# Nanobody mutants against small ribosomal subunit protein bS6c

The target is small ribosomal subunit protein bS6c from Pyropia yezoensis.

Target sequence: MLTAENIQLNCYETVYILKSDLNEDKTLSIINDYKSMLTNGGAKNIVLQHRGRRHLSYTINDYHDGIYVQVNYEGNGQLVKSFEKSLRFDDNIIRYLTNKQKRNIKKDS

Starting nanobody (VHH), numbered sequentially along the chain: QLQLVESGGGLVQAGGSMRLSCAASRNIAPMPFGWHRQAPGKQRELVAKILVTTTDYADSVKGRFTISRDNTKNTVYLQMNSLKVEDTAVYYCAARDIATSLDYWGQGTQVTVSS

Here is the predicted structure of the unmutated complex.
Amino acid sequence: MLTAENIQLNCYETVYILKSDLNEDKTLSIINDYKSMLTNGGAKNIVLQHRGRRHLSYTINDYHDGIYVQVNYEGNGQLVKSFEKSLRFDDNIIRYLTNKQKRNIKKDS
Amino acid sequence: QLQLVESGGGLVQAGGSMRLSCAASRNIAPMPFGWHRQAPGKQRELVAKILVTTTDYADSVKGRFTISRDNTKNTVYLQMNSLKVEDTAVYYCAARDIATSLDYWGQGTQVTVSS
């Protein structure tokens, strides 16, 4: 059972880069799977942006470009750790980076 | 407290087929799963994994092995075709609980491929 301490959410932004030689169906499947993973792990307010194919500032594993995906979400630190662990061991992911974001000061009325 | 129980292993001739099952003690729909194997004297290696729907395979088994998931039965499968003697190993099912970051392992099932 979750306690009040376990439901503290922070705003995060993760950018992950997919291998540029993946076909479109596999690319979309991976993106949708990670969105589902975040949802099932308790993430809220998930906003996903497919940033498209972009040139890498340096070559990574013989790739000169990658498919950039940006995900903004609210979650706890355990979720972020689990998400990043999955990205780290996914051969389809060239690179990833998560930044903690300032919370939006918008209140529901 | 996720329990994973592998079954379906045994003795099979080279070129044959076998299906392994990994039954989970509770709902597994959101969890990533993997099959690993460990041959005598070797380190445990990842063979196949499924994130939610997306699958990936070790090069040594691509085209021969298929991982699949039946969420209504809380079971993950490994269909192994065109088996080789080199596939002889103990096969382990593993799952990751996203909420806790904990990994769960079954006790393994032996697969022996005879020439």
């Amino acid at each position: 059972m979750l306690t009040a301490e376990n439901i503290q959410l922070n705003c995060y932004e993760t950018v992950y880069i997919l291998k540029s030689d993946l076909n479109e169906d596999k690319t979309l499947s991976i993106i949708n799977d990670y969105k589902s993973m975040l949802t099932n792990g308790g993430a809220k307010n998930i906003v996903l942006q497919h940033r498209g194919r972009r040139h890498l500032s340096y070559t990574i594993n013989d790739y000169h470009d990658g498919i950039y995906v940006q995900v903004n979400y609210e979650g706890n630190g355990q979720l972020v750790k689990s998400f990043e662990k999955s990205l780290r061991f996914d051969d389809n992911i060239i690179r990833y980076l998560t930044n903690k974001q300032k919370r939006n000061i918008k209140k529901d009325s | 407290q996720l329990q994973l129980v592998e079954s379906g292993g045994g003795l099979v001739q080279a070129g044959g087929s076998m299906r392994l099952s990994c039954a989970a003690s509770r709902n597994i729909a959101p969890m990533p799963f993997g099959w690993h194997r460990q041959a005598p004297g070797k380190q445990r290696e990842l063979v196949a994994k499924i994130l939610v729907t997306t699958t990936d395979y070790a090069d040594s088994v691509k085209g021969r092995f298929t991982i699949s998931r039946d969420n209504t039965k809380n079971t993950v499968y490994l269909q192994m075709n065109s088996l080789k003697v080199e596939d002889t190993a103990v096969y382990y099912c593993a799952a990751r609980d996203i909420a806790t970051s904990l990994d769960y392992w079954g006790q393994g099932t032996q697969v022996t491929v005879s020439s």

Every structure and every effect on binding described here is a computed prediction, and none has been measured.

## R96K

The starting nanobody is our first reference. Its R96, in CDR3, hydrogen bonds to target S86 and lies against target K85, bringing two positive charges close together. With lysine in its place, predicted affinity falls.

The mutant cannot be placed on the target with confidence. Since the charge is unchanged, the loss probably comes from giving up arginine's flat guanidinium group, with its packing surface and hydrogen bonding geometry. R96 stays.

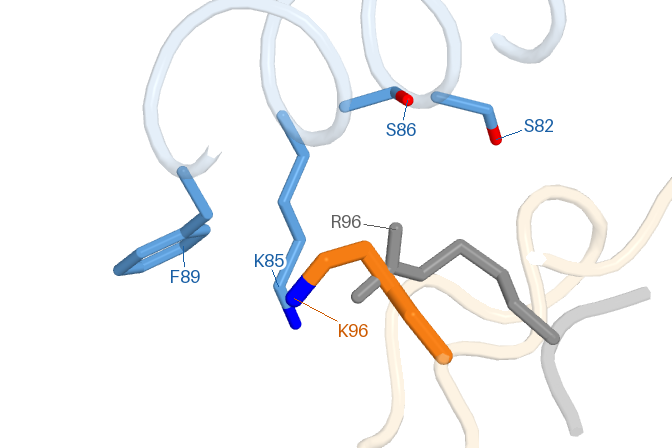
R96K beside target S82, K85, S86 and F89, with the old side chain in gray, the new one in orange and target residues in blue. The close-ups each come from a single predicted structure, whose polar contacts are dashed; some don't hold up in repeat predictions, and the text doesn't count them.

## I98W

Further along CDR3, I98 rests on target M37 and hydrogen bonds through its backbone to target S82. The tryptophan mutant is a better predicted binder and becomes the reference.

W98 keeps both contacts, extends its packing to target L79, S82, F83 and S86, and adds a hydrogen bond to S86. The indole appears to fill a largely hydrophobic space between two helical stretches of the target, of which isoleucine reaches only one edge.

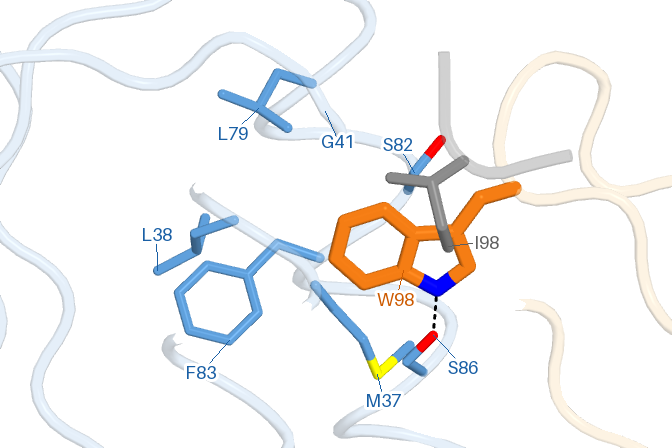
I98W among target M37, L38, L79, S82, F83 and S86.

## K49H

In the reference, K49 of CDR2 only grazes target F89, D90 and D91. Histidine here leaves predicted binding about the same, and the reference keeps its lysine.

H49 has no persistent partner on the target, and the backbone hydrogen bond from binder T55 to target K26 also disappears. Neither that bond nor the lysine's glancing contacts seem to contribute much in this background.

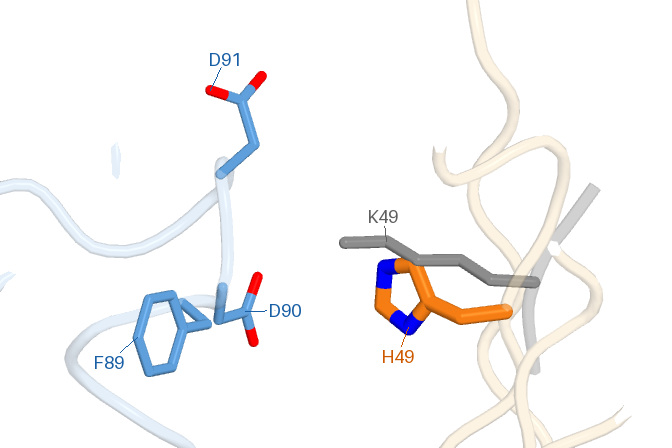
K49H near target F89, D90 and D91.

## P30Y

Binder P30, in CDR1, touches target N40. When it becomes tyrosine, the modelled interaction gets stronger, so the reference now carries P30Y along with I98W.

Y30 still meets N40 and also reaches target S36, one helical turn away. The likely benefit is that a broad ring with a polar tip covers more of this polar helix surface than proline can.

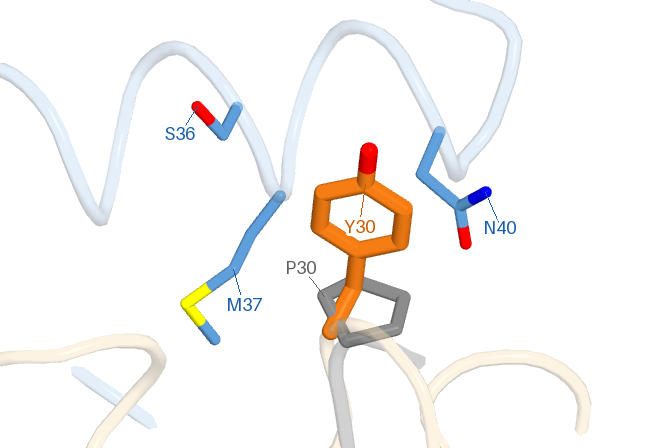
P30Y alongside target S36, M37 and N40.

## W98S

Binder W98 now contacts target M37, L38, L79, S82, F83 and S86, with hydrogen bonds to both serines. Replacing it with serine makes predicted affinity far lower.

No reliable bound arrangement emerges. Serine is small and polar, so it presumably leaves the hydrophobic space empty and removes a major anchor for CDR3. Tryptophan is retained.

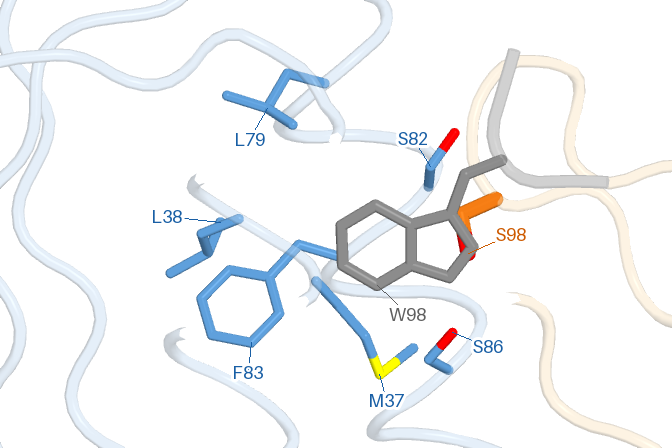
W98S laid onto the reference pose, with target M37, L38, L79, S82, F83 and S86.

## V52K

V52 in CDR2 sits against target D33 and M37, and its backbone hydrogen bonds to D33. The lysine mutant is a far poorer predicted binder and is set aside.

Its position on the target is uncertain, so there are no new contacts to read. A lysine could in principle pair with D33, but that carboxylate already takes hydrogen bonds from binder residues 52 to 54. A long, charged side chain may disturb this arrangement while being a poor neighbour for M37.

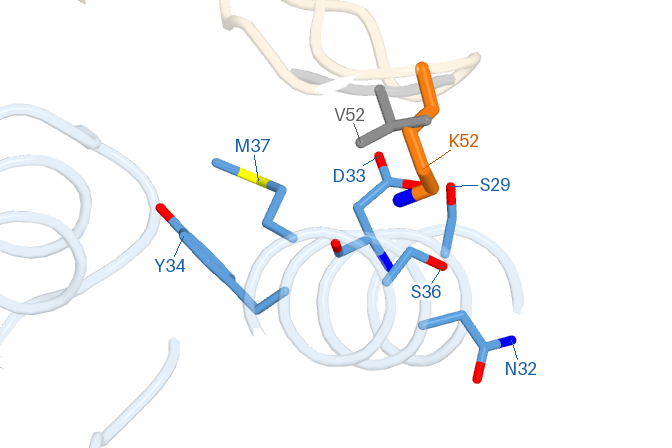
V52K superimposed on the reference pose, near target S29, N32, D33, Y34, S36 and M37.

## K49I

In the current reference, binder K49 is modelled in a salt bridge with target D90. Predicted binding is much weaker with isoleucine here, and K49 remains.

The complex no longer has a well-defined pose. Losing the salt bridge is unlikely to be the whole explanation, because histidine is tolerated in the earlier background without any steady contact. A branched, wholly nonpolar side chain may be ill suited to a site facing the target's acidic loop.

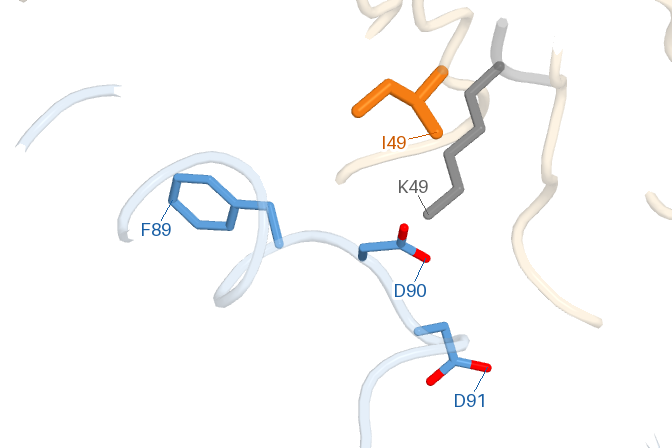
K49I with target F89, D90 and D91.

## T53R

T53 of CDR2 hydrogen bonds to target S29 and D33, and its backbone makes a further bond to D33. On mutation to arginine, predicted affinity falls sharply, leaving the reference as it is.

The prediction offers no dependable placement for this mutant. Threonine's hydroxyl works close to the backbone, whereas arginine's donors sit at the end of a long chain. Opposite charge to D33 apparently cannot make up for that change in geometry.

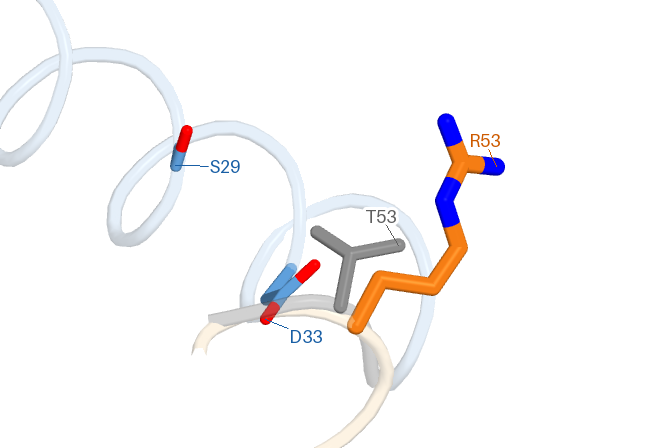
T53R next to target S29 and D33.

## D103K

Near the end of CDR3, D103 forms a salt bridge with target K85, and this mutation reverses its charge. The modelled interaction gets much weaker, so the aspartate stays.

Although the mutant's pose is too uncertain to interpret, the electrostatics suggest a cause. Target K85 would lose its acidic partner and face both K103 and R96 of the binder, gathering three positive charges in one area.

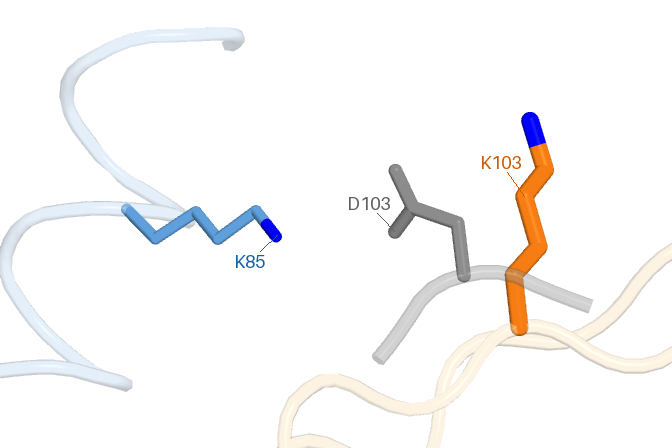
D103K and target K85.

## Y30L

Back in CDR1, Y30 lies across target S36 and N40. Leucine at this position gives a far poorer predicted binder, and tyrosine is kept.

There is no trustworthy pose to inspect. Hydrophobic bulk alone seems insufficient: proline and tyrosine both support a defined interface, perhaps because one stiffens the loop and the other offers a flat face to the helix. Leucine does neither, though these contacts do not explain why the loss is so large.

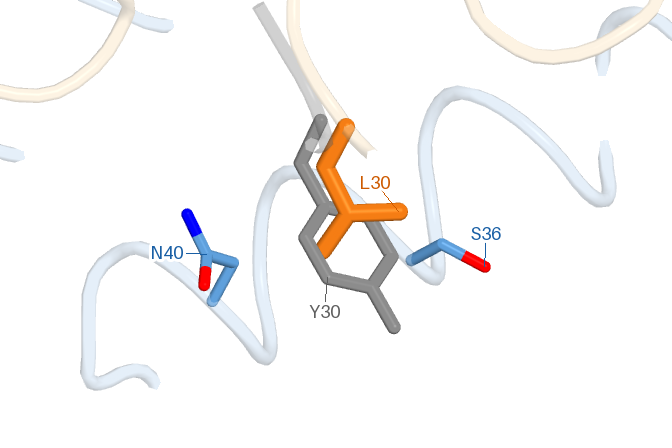
Y30L beside target S36 and N40.

## W98E

This mutation puts glutamate in place of binder W98, whose ring spans from target M37 and L38 to L79, S82, F83 and S86. Predicted affinity is far lower than for the reference, which keeps W98.

As with serine, the nanobody finds no convincing position. Glutamate is longer, but it would bring a carboxylate among methionine, leucine and phenylalanine side chains. The cost of burying that charge probably adds to the lost packing.

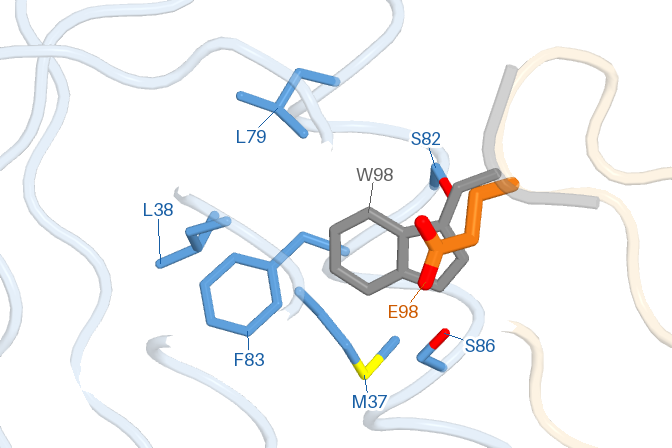
W98E amid target M37, L38, L79, S82, F83 and S86.

## T53I

Binder T53 bonds to target S29 and D33 through its hydroxyl, and to D33 through its backbone. Isoleucine preserves the branched shape without the hydroxyl. Predicted binding is much weaker, and the mutation is not carried forward.

Here the contacts can be read: I53 retains the backbone bond to D33 and loses both side-chain bonds. Taken with T53R, this suggests that the site needs a short side chain able to hydrogen bond, and that similar shape is not enough.

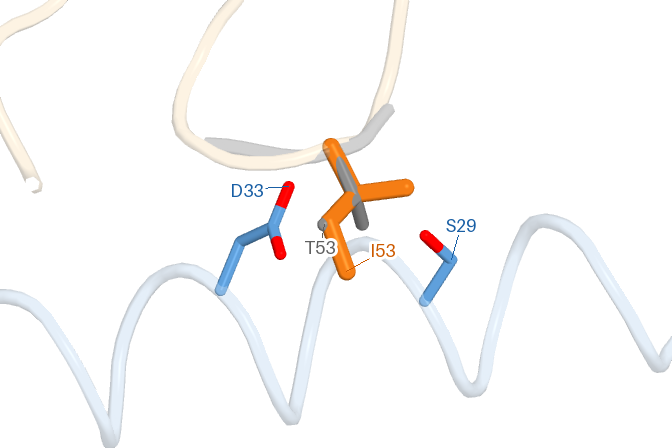
T53I with target S29 and D33.

## V52R

Arginine now replaces binder V52, which leans on target M37 and D33 and makes a backbone bond to the latter. Predicted affinity falls steeply, so valine remains.

The bound arrangement is unresolved. Arginine is well suited to pairing with carboxylates, yet it fares as lysine does. The likely reading is that a compact fit matters more here than a positive charge near D33.

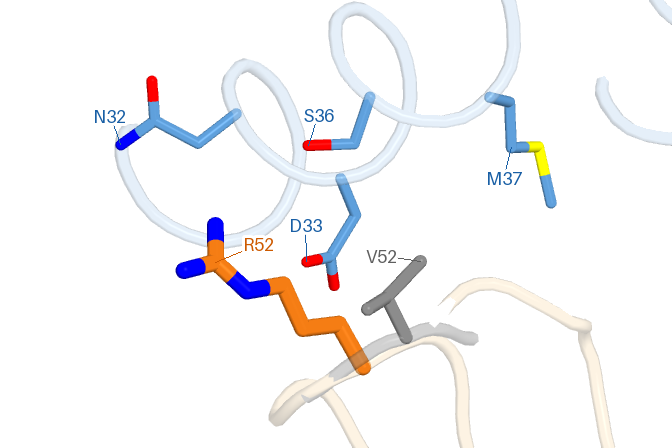
V52R near target N32, D33, S36 and M37.

## V52T

Threonine is almost the same shape as binder V52, exchanging one methyl for a hydroxyl in the side chain that touches target D33 and M37. The mutant is a much poorer predicted binder, and the reference is unchanged.

T52 still contacts M37, but it now bonds to D33 through its side chain in place of its backbone. Elsewhere, binder T54 stops packing against target K26, and the backbone hydrogen bonds from binder T55 to target K26 and from binder S101 to target K85 are lost. Binder W98 gains a contact with target Y34. The new hydroxyl may compete for D33 and alter how CDR2 sits, with effects that spread across the interface.

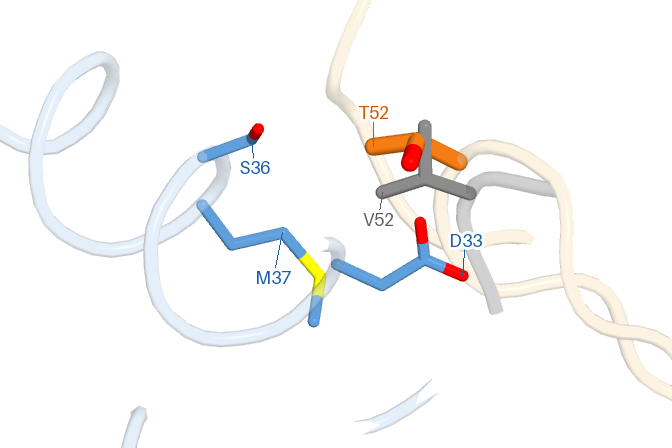
V52T alongside target D33, S36 and M37.

## V52H

Histidine brings a polar ring to the place where binder V52 meets target D33 and M37. With this mutation the modelled interaction gets far weaker, and V52 is again retained.

No pose can be assigned with confidence. All four replacements are more polar than valine, and three are also larger, which points to a preference for a small, nonpolar side chain beside M37.

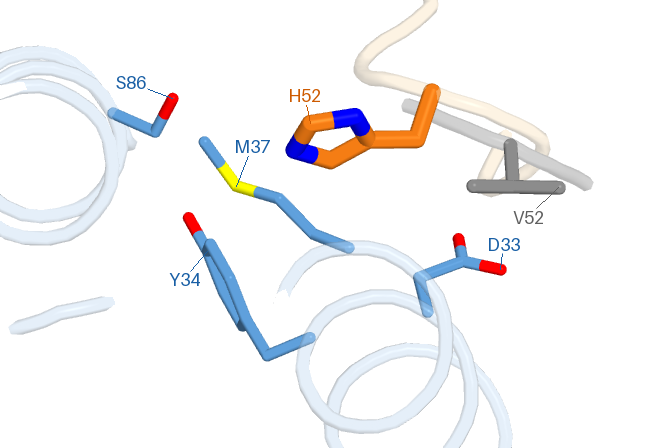
V52H with target D33, Y34, M37 and S86.

## D56S

D56 in CDR2 has mixed surroundings: it forms a salt bridge with target K26 and a hydrogen bond with target N92, but lies near the like charge of target D90. Changing it to serine lowers predicted affinity, so D56 stays.

S56 makes no lasting contact with the target. Binder S101 also loses its backbone bond to target K85, while binder W98 picks up target Y34. The aspartate's two favorable interactions seem to outweigh any repulsion from D90.

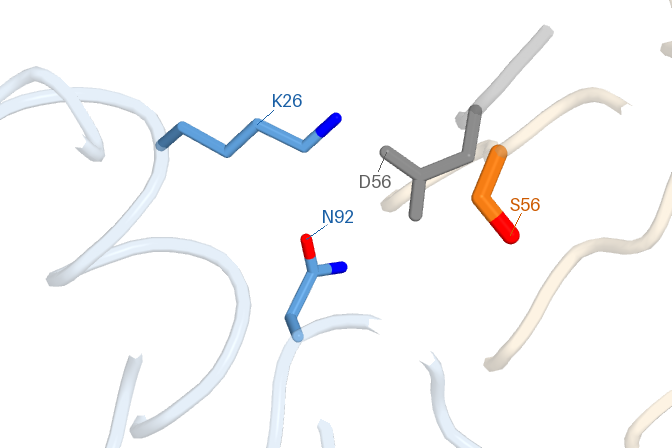
D56S near target K26 and N92.

## R96F

In the reference, R96 of CDR3 still lies against target K85, positive charge beside positive charge. With phenylalanine here, predicted affinity rises greatly. This mutant becomes the reference, adding R96F to P30Y and I98W.

F96 packs against both K85 and S82 of the target. It probably succeeds by offering a flat surface to the aliphatic part of K85 without the repulsion. That also fits R96K, which keeps the charge and gives up the flat group.

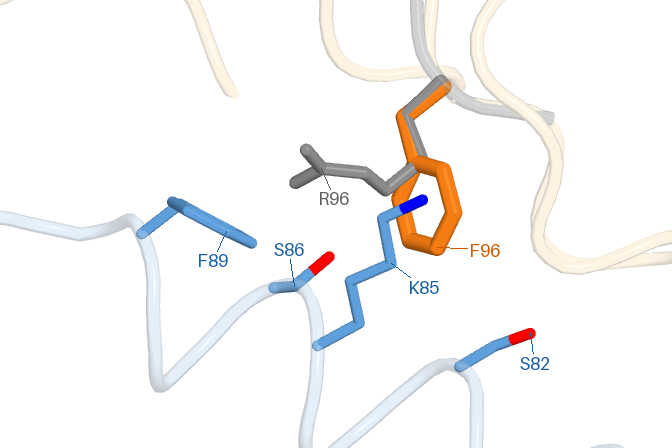
R96F beside target S82, K85, S86 and F89.

## F96D

Binder F96, resting on target S82 and K85, is exchanged for aspartate, whose charge is opposite to that of K85. Predicted binding is far weaker, and phenylalanine is kept.

D96 forms no salt bridge with K85 and only brushes target S82 and S86. The nanobody shifts on the target: binder W98 loses its backbone bond to S82, and binder T54 loses both its packing against target K26 and its bond to the backbone of target S29. Position 96 thus appears to be mainly a packing site, which a short, charged side chain cannot fill.

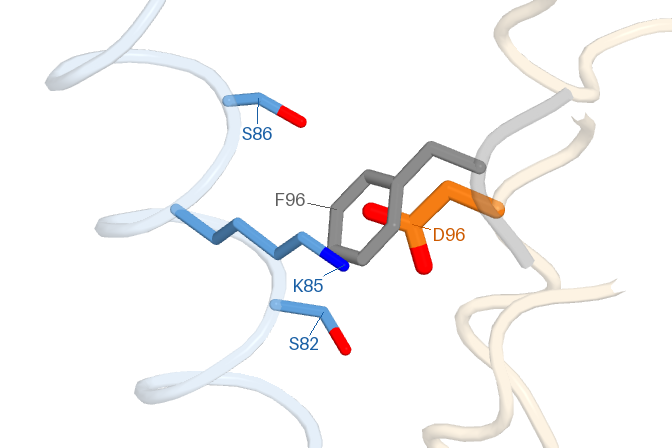
F96D with target S82, K85 and S86.

## The design with P30Y, R96F and I98W

The best design of the series carries P30Y, R96F and I98W. It is a far better predicted binder than the starting nanobody, and its interface is modelled with confidence.

Final sequence: QLQLVESGGGLVQAGGSMRLSCAASRNIAYMPFGWHRQAPGKQRELVAKILVTTTDYADSVKGRFTISRDNTKNTVYLQMNSLKVEDTAVYYCAAFDWATSLDYWGQGTQVTVSS

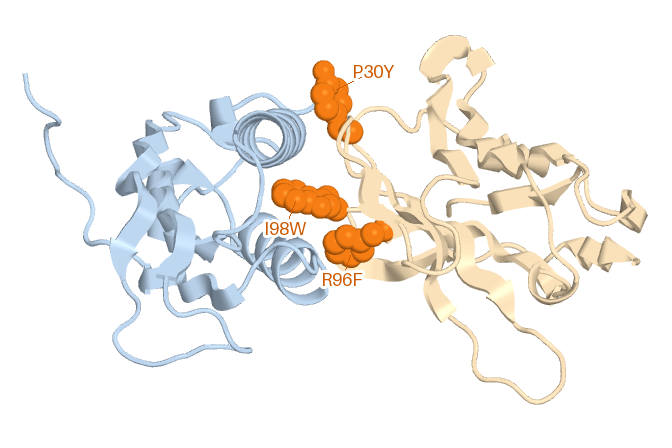
The whole final complex, with the target in pale blue, the binder in pale orange and the side chains of Y30, F96 and W98 as orange spheres.

## What this target wants from a binder

The predictions favor aromatic side chains against the target's helices. Binder position 98 does best with tryptophan, which reaches target M37, L38, L79 and F83 while hydrogen bonding to S86. Position 96 prefers an uncharged ring against target S82 and K85, and position 30 prefers tyrosine across target S36 and N40.

Around target D33, the predictions favor short CDR2 side chains in a close fit: nonpolar valine at binder position 52 and a threonine hydroxyl at 53. Binder L51 and T54 also contact this helix, although no mutant tests them. Acidic residues are favored at binder positions 56 and 103, where they pair with target K26 and K85 respectively. Binder position 49 has variable contacts and accepts lysine or, in the one background tried, histidine.

The predictions argue against small polar or acidic residues at binder position 98, charge of either sign at 96, leucine at 30 and isoleucine at 49. They also disfavor larger or more polar residues at 52, loss of the hydroxyl at 53, and removal or reversal of the charges at 56 and 103 respectively. An opposite charge nearby on the target is not enough reason to add a charged residue: at 52, 53 and 96, predicted binding is much stronger with a neutral side chain that fits.